The target was a DUF5615 domain-containing protein.

Target sequence: MKLLLDQNLSPRLVAALADVYPDTAHVRQFGLDKASDDALLAFARNRGFIVVSKDADFLNSQIIRDQSVKIVSIRHGNCSTKKIESILRCHADNAANLAATDGLSVLMLY

Starting minibinder sequence: MKTIEEIIDETMELYDKIGRKQNGPILQRRFNTMLRLRGKIKEGKKLTKKEEELVRKRFKEAEKLLKELN

Computed backbone of the complex, before any changes:
Amino acid sequence: MKLLLDQNLSPRLVAALADVYPDTAHVRQFGLDKASDDALLAFARNRGFIVVSKDADFLNSQIIRDQSVKIVSIRHGNCSTKKIESILRCHADNAANLAATDGLSVLMLY
Amino acid sequence: MKTIEEIIDETMELYDKIGRKQNGPILQRRFNTMLRLRGKIKEGKKLTKKEEELVRKRFKEAEKLLKELN
């Protein structure tokens, strides 16, 4: 299971989550920090990433264009990087279930 | 008159509001069911009669639950 953190999440999360999510990457590592949502979804599909995002518009793009890409959608409105780390760490089993389960495309975290 | 696709969209919006107050595995499964049905429509396929009945049932249930949580 590989996570791809979108540009609205701190790159520091890569190292912070390495013990639980060792294959985490940030879009900046691939020069994708200004890519369209469609380009990100295509990249994630081709490389086997689960996209992690706070952006509701990103979820709409996934629904319309490419349901084969799985998304962890962080819905907590006032998220510090430390809070985001805590949410992702707390839900590691749910993220693994998302990765392993055909028919699940989105995990909504609050 | 709302289309079935519009009802799916509204149901997912209600689920997001419900999840901010009360999240759990049942809500996650129901949200993902709505996503799958919307995807079917976007592929150009029609929902079955049972699928349409489920969408309408889930919408009414979500409206009632959100009112109870407010």
């Amino acid at each position: 299971m590989k996570l791809l953190l979108d540009q609205n999440l701190s790159p520091r999360l890569v190292a912070a989550l390495a013990d639980v999510y060792p294959d985490t990457a940030h879009v900046r590592q691939f020069g994708l920090d200004k890519a369209s949502d469609d380009a990100l979804l295509a990249f994630a599909r081709n490389r086997g990433f689960i996209v992690v995002s706070k952006d509701a518009d990103f979820l709409n793009s996934q629904i319309i264009r490419d349901q084969s890409v799985k998304i962890v959608s962080i819905r907590h409105g006032n998220c510090s990087t430390k809070k985001i780390e805590s949410i992702l760490r707390c839900h590691a089993d749910n993220a693994a279930n998302l990765a392993a389960t055909d028919g699940l495309s989105v995990l909504m975290l609050y | 008159m709302k289309t079935i696709e519009e009802i799916i969209d509204e149901t997912m919006e209600l689920y997001d509001k419900i999840g901010r107050k009360q999240n759990g595995p049942i809500l996650q499964r129901r949200f993902n069911t709505m996503l799958r049905l919307r995807g079917k429509i976007k592929e150009g396929k029609k929902l079955t009669k049972k699928e349409e009945e489920l969408v309408r049932k889930r919408f009414k249930e979500a409206e009632k639950l959100l009112k109870e949580l407010n």

All structures and binding outcomes described here were predicted by computation, and none was measured.

## Trial 1: M12R, R20L and R36Y

With M12R, R20L and R36Y, the binder was expected to bind more weakly than the starting design, which served as the first baseline. R20, in the binder's first helix, had hydrogen-bonded to the backbone of target R75 and rested against target Y110. Leucine kept only the Y110 contact. The binder also shifted, and new contacts, including R12 with target N60 and Y36 with target R65, apparently did not compensate.

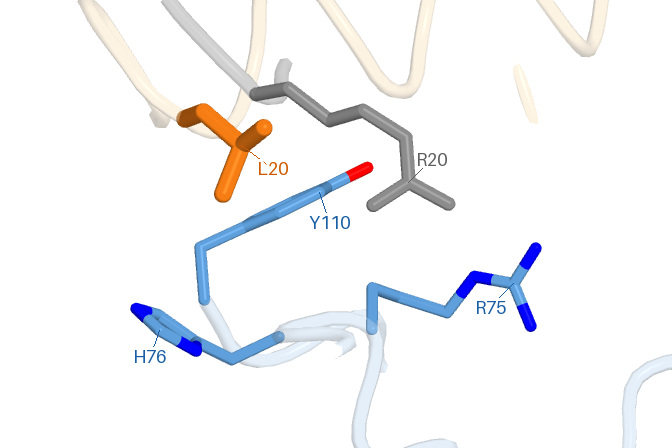
R20L beside target R75, H76 and Y110, with the old side chain in gray, the new one in orange and target residues in blue. Here and below, any dashes link polar atoms that lie close in one sampled model; only those that persist from model to model count as bonds in the text.

## Trial 2: R20W and G39Q

The affinity of the R20W and G39Q variant was estimated to be lower than the baseline's. Tryptophan spread across target R75, H76 and Y110, while Q39, in the binder's second helix, reached target Q67. The bond to the R75 backbone was again absent, suggesting that broader contact was a poor exchange for it.

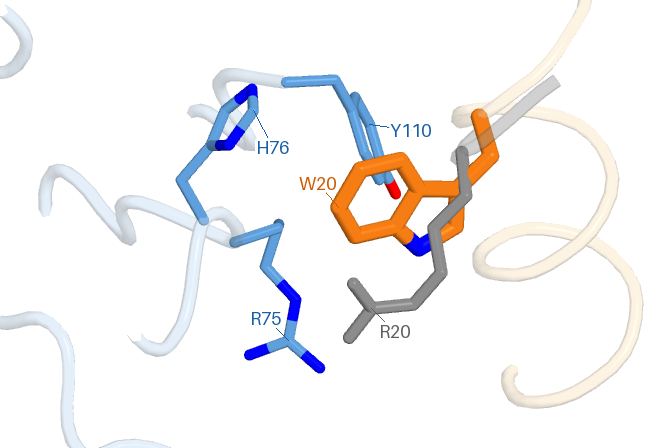
R20W with target R75, H76 and Y110.

## Trial 3: R20D and K42Y

Next to the baseline, the R20D and K42Y variant was predicted to bind far worse. The short, acidic aspartate could not donate a hydrogen bond to the backbone of target R75 and only grazed target Y110. Since binder Y42 gained contact with target I64, position 20 seemed the likelier cause.

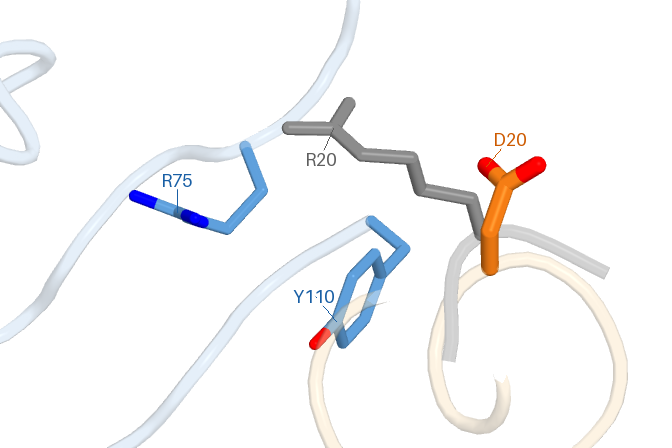
R20D with target R75 and Y110.

## Trial 4: D16E, Q28M and R38K

In silico, D16E, Q28M and R38K left affinity on par with the baseline, which was retained. In the binder's first helix, E16 kept the salt bridge to target R75 but touched target Y110 without hydrogen-bonding to it. In the second, M28 traded a bond to the backbone of target M108 for contact with target L107, and K38 lost a marginal contact with target I63. Gains and losses may have cancelled.

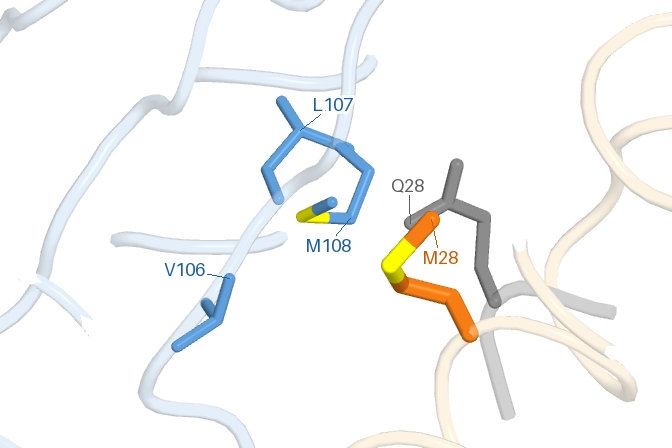
Q28M beside target V106, L107 and M108.

## Trial 5: Q28F, F31Y and G39F

The variant carrying Q28F, F31Y and G39F was expected to bind more tightly than the baseline, and replaced it. Binder F28 gave up the bond to the backbone of target M108 and settled among target L98, L104 and L107. Y31 kept its predecessor's contacts with target V106 and M108. Where glycine had scarcely reached the target, F39 lay against target I64 and Q67. Added nonpolar contact plausibly helped, although no substitution could be credited individually.

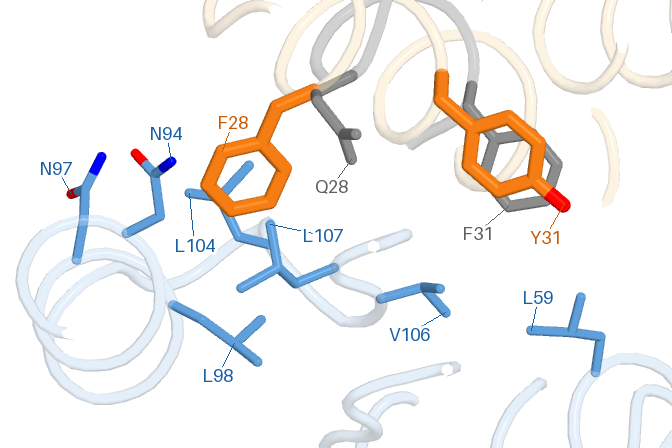
Q28F and F31Y among target L59, L98, L104, V106 and L107.

## Trial 6: R20L and F28Y

With R20L and F28Y, estimated affinity was far below that of the new baseline. Leucine again forfeited the bond to the backbone of target R75, and the more polar Y28 lost contact with target L98. Binder D16 also lost a backbone hydrogen bond with target Y110. Either substitution, or both, could have been responsible.

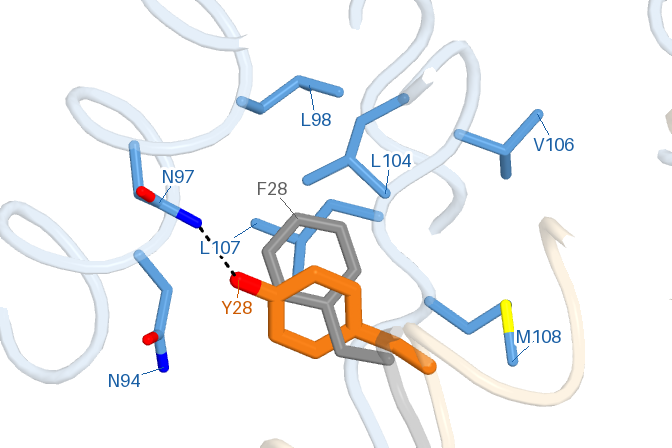
F28Y near target L98, L104 and L107.

## Trial 7: L35P

The L35P variant was predicted to bind much worse than the baseline. Binder L35 had rested on target V106, whereas the variant could not be placed reliably on the target. Proline lacks the backbone hydrogen needed for helical bonding, so it probably distorted the second helix, which carried much of the interface.

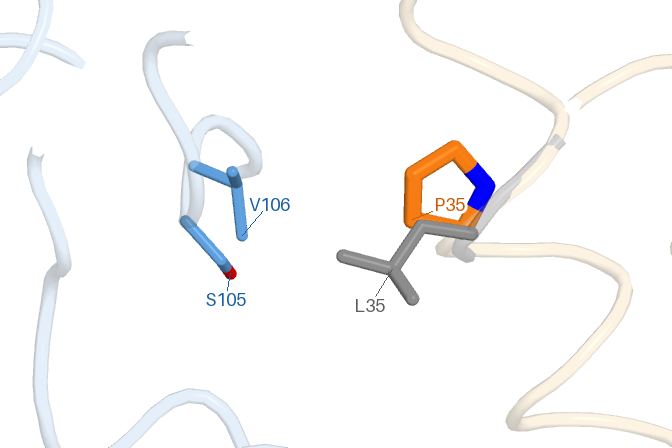
L35P, overlaid on the earlier design's pose, with target S105 and V106.

## Trial 8: G19S and F39L

Computed affinity for the G19S and F39L variant declined sharply relative to the baseline. In the binder's first helix, S19 made fuller contact with target Y110 than glycine had, but D16 lost its backbone hydrogen bond with that residue. Binder L39 still met target Q67 but no longer reached I64. Crowding near Y110 and the smaller side chain at position 39 were both plausible costs.

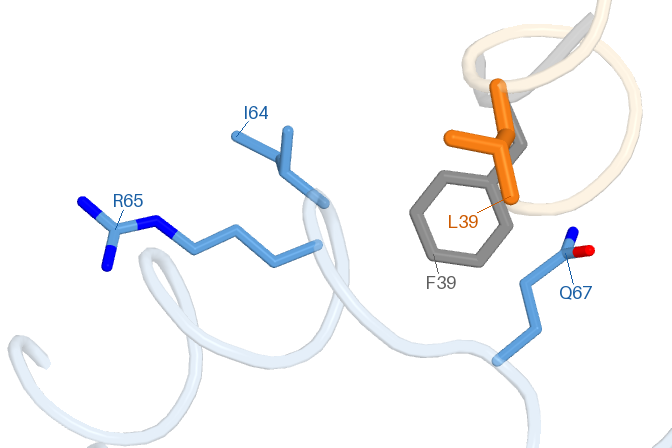
F39L with target I64, R65 and Q67.

## Trial 9: F28Q and R36H

Combining F28Q with R36H was expected to tighten binding over the baseline, and both were carried forward. The restored glutamine again hydrogen-bonded to the backbone of target M108. Binder R36 had only brushed target Q67 and G103, whereas the compact histidine sat against both and hydrogen-bonded to target S105.

Elsewhere, binder Y31 left target V106 and bonded to target R75, and both Y31 and L35 met target L59, although D16 lost its backbone bond with target Y110. Well-placed polar groups appeared to outweigh the nonpolar contacts of F28, but the two substitutions were not separated.

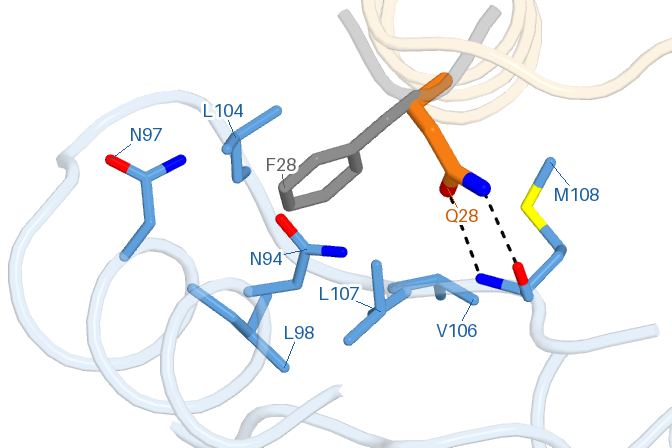
F28Q near target L98, L104, L107 and M108.

## Trial 10: Y31F

The affinity of the Y31F variant was estimated to fall below that of the baseline. Removing the hydroxyl abolished the hydrogen bond to target R75, and the ring exchanged target L59 for V106. Binder L35 also lost L59, and binder R38 lost a bond to target N60. This single substitution suggested that the hydroxyl helped to position the second helix as well as supplying a bond of its own.

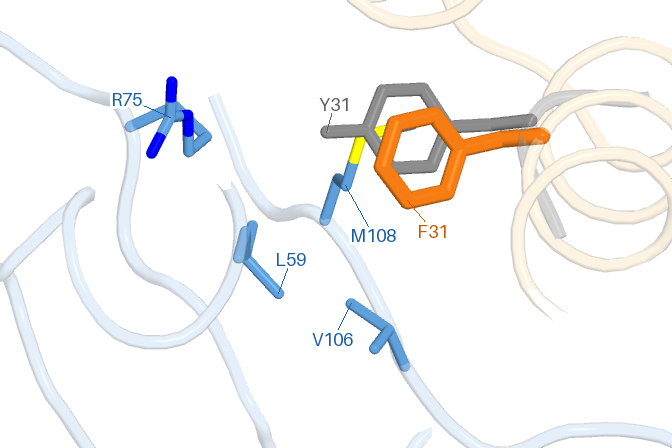
Y31F with target L59, R75, V106 and M108.

## Trial 11: F39D

Compared with the baseline, the F39D variant was modelled as a poorer binder. Phenylalanine had covered target I64, R65 and Q67, of which aspartate retained only R65. Despite that neighbouring positive charge, the site seemed to prefer a broad nonpolar surface to a small acid.

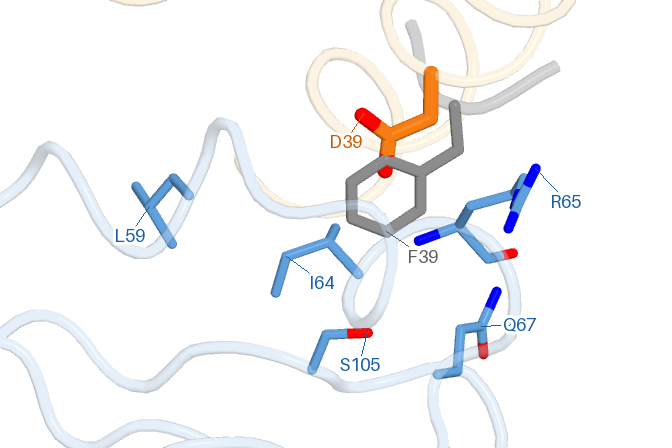
F39D beside target I64, R65 and Q67.

## Trial 12: Y31F, H36K and F39N

In silico, Y31F, H36K and F39N together lowered affinity far below the baseline. Binder F31 lost the bond to target R75, K36 lost the bond to target S105, and N39 made only glancing contact with target I63, I64 and Q67. The large decline was consistent with losses accumulating along the second helix.

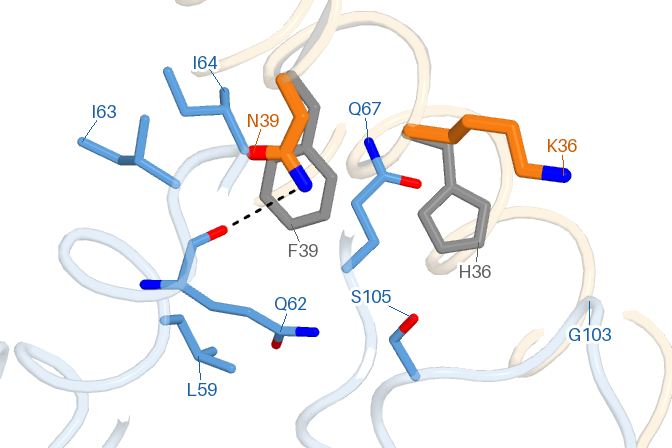
F39N and H36K with target I63, I64, Q67, G103 and S105.

## Trial 13: N23G

The N23G variant was expected to bind less tightly than the baseline. N23, in the loop between the binder's helices, had leaned on target Y110, whereas glycine made no lasting contact. The missing side chain probably mattered, and glycine may also have loosened the loop.

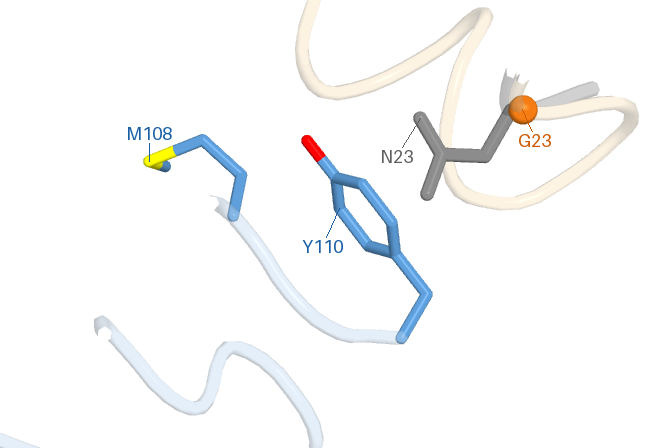
N23G with target M108 and Y110.

## Trial 14: D16E, N23D and Y31Q

For D16E, N23D and Y31Q together, estimated affinity was much lower than the baseline's. Binder E16 kept the salt bridge to target R75 but lost target Y110, which D23 still touched. Binder Q31 hydrogen-bonded to Y110 while surrendering the tyrosine's contacts with target L59, M108 and R75. A flexible amide seemed an inadequate replacement for the ring, although its share of the decline was unresolved.

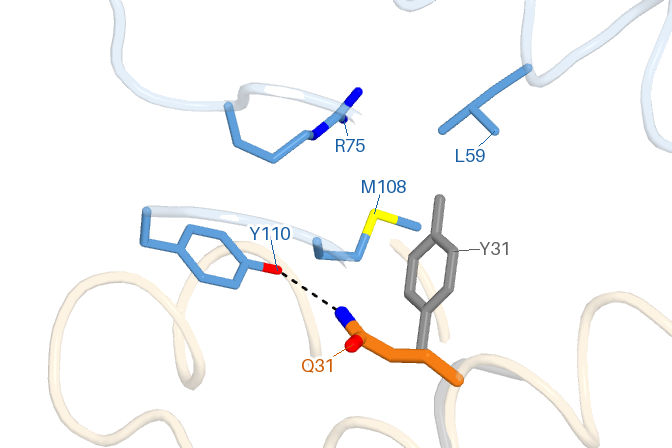
Y31Q with target L59, R75, M108 and Y110.

## Trial 15: D16E

D16E alone was predicted to make binding far worse than the baseline. The salt bridge to target R75 survived, but the hydrogen bond and close contact with target Y110 did not. Further away, binder Y31 lost target L59 and R75, and L35 lost L59. With charge unchanged, the extra methylene presumably disturbed a closely fitted arrangement. Its apparent tolerance in trial 4 may have reflected the accompanying substitutions, or the absence of Y31 at that stage.

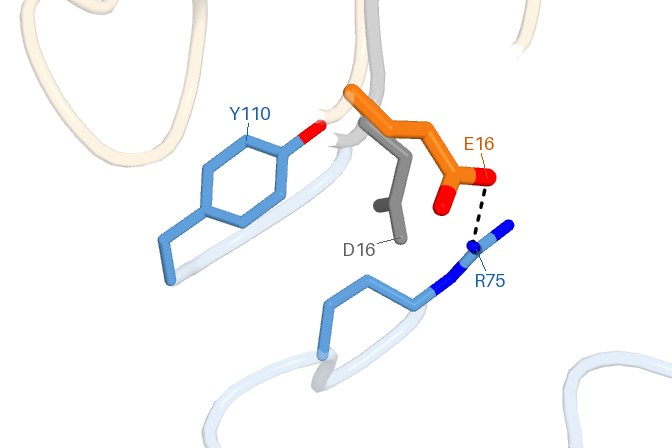
D16E with target R75 and Y110.

## Trial 16: L27R, N32H and K42R

Computed affinity with L27R, N32H and K42R dropped steeply from the baseline. No reliable binding arrangement emerged, so the new contacts were unknown. Previously, binder L27 had skimmed target M108, K42 had lain against target R65, and N32 had touched target L104 while hydrogen-bonding to the backbone of S105 and V106. Disruption of those bonds was a plausible cause, but N32H was not tested alone.

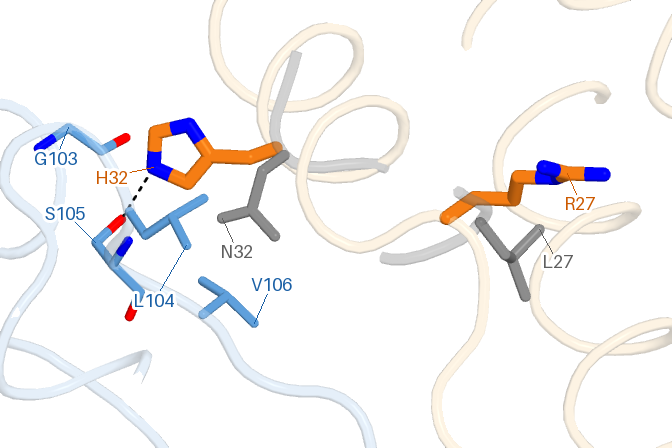
N32H and L27R with target G103, L104, S105 and V106.

## Trial 17: Q22R

The Q22R variant was expected to bind more tightly than the baseline, and the substitution was kept. Neither glutamine nor arginine at this binder loop position made a persistent contact with the target, so the contacts did not explain the gain.

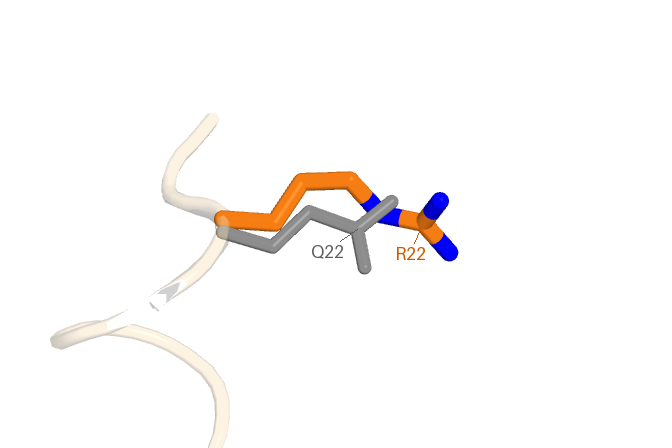
Q22R, with no target residue close enough to be drawn.

## The final design and the target's preferences

The best design came from trial 17 and differed from the start by Q22R, F31Y, R36H and G39F. It was predicted to bind far better than the starting design, with a confidently modelled interface.

Final sequence: MKTIEEIIDETMELYDKIGRKRNGPILQRRYNTMLHLRFKIKEGKKLTKKEEELVRKRFKEAEKLLKELN

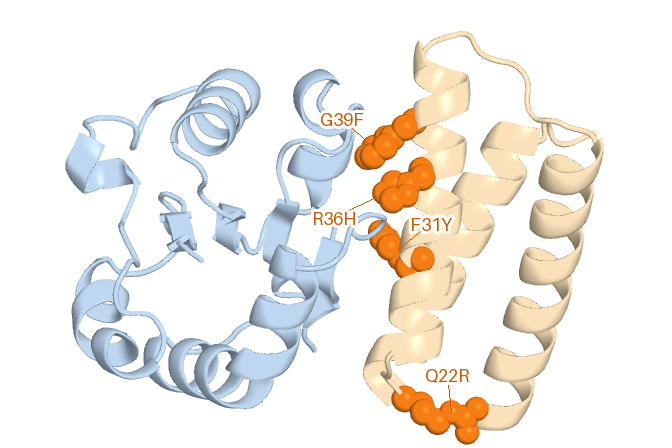
The final complex, with the target in pale blue, the binder in pale orange and side chains that differ from the start as orange spheres.

The predictions favored a binder that met target R75 and Y110 with precisely placed polar groups: a short aspartate at position 16, arginine at 20, asparagine at 23 and tyrosine at 31, whose ring also covered target L59 and M108. Along target residues 104 to 108, they favored the amides of binder Q28 and N32 for backbone hydrogen bonds, histidine at 36 for target S105, and a helix-compatible leucine at 35. Target I64 and R65 were best served by an aromatic ring at binder position 39, with K42 and E43 also engaging R65. Arginine at 22 was favored for no evident structural reason.

Single substitutions argued against lengthening binder D16, removing the side chain of N23 or the hydroxyl of Y31, and placing proline at 35 or aspartate at 39. Support for the preferences at positions 20, 28, 32 and 36 was less direct, since they changed only in combination, although every variant that replaced R20 was predicted to bind more weakly.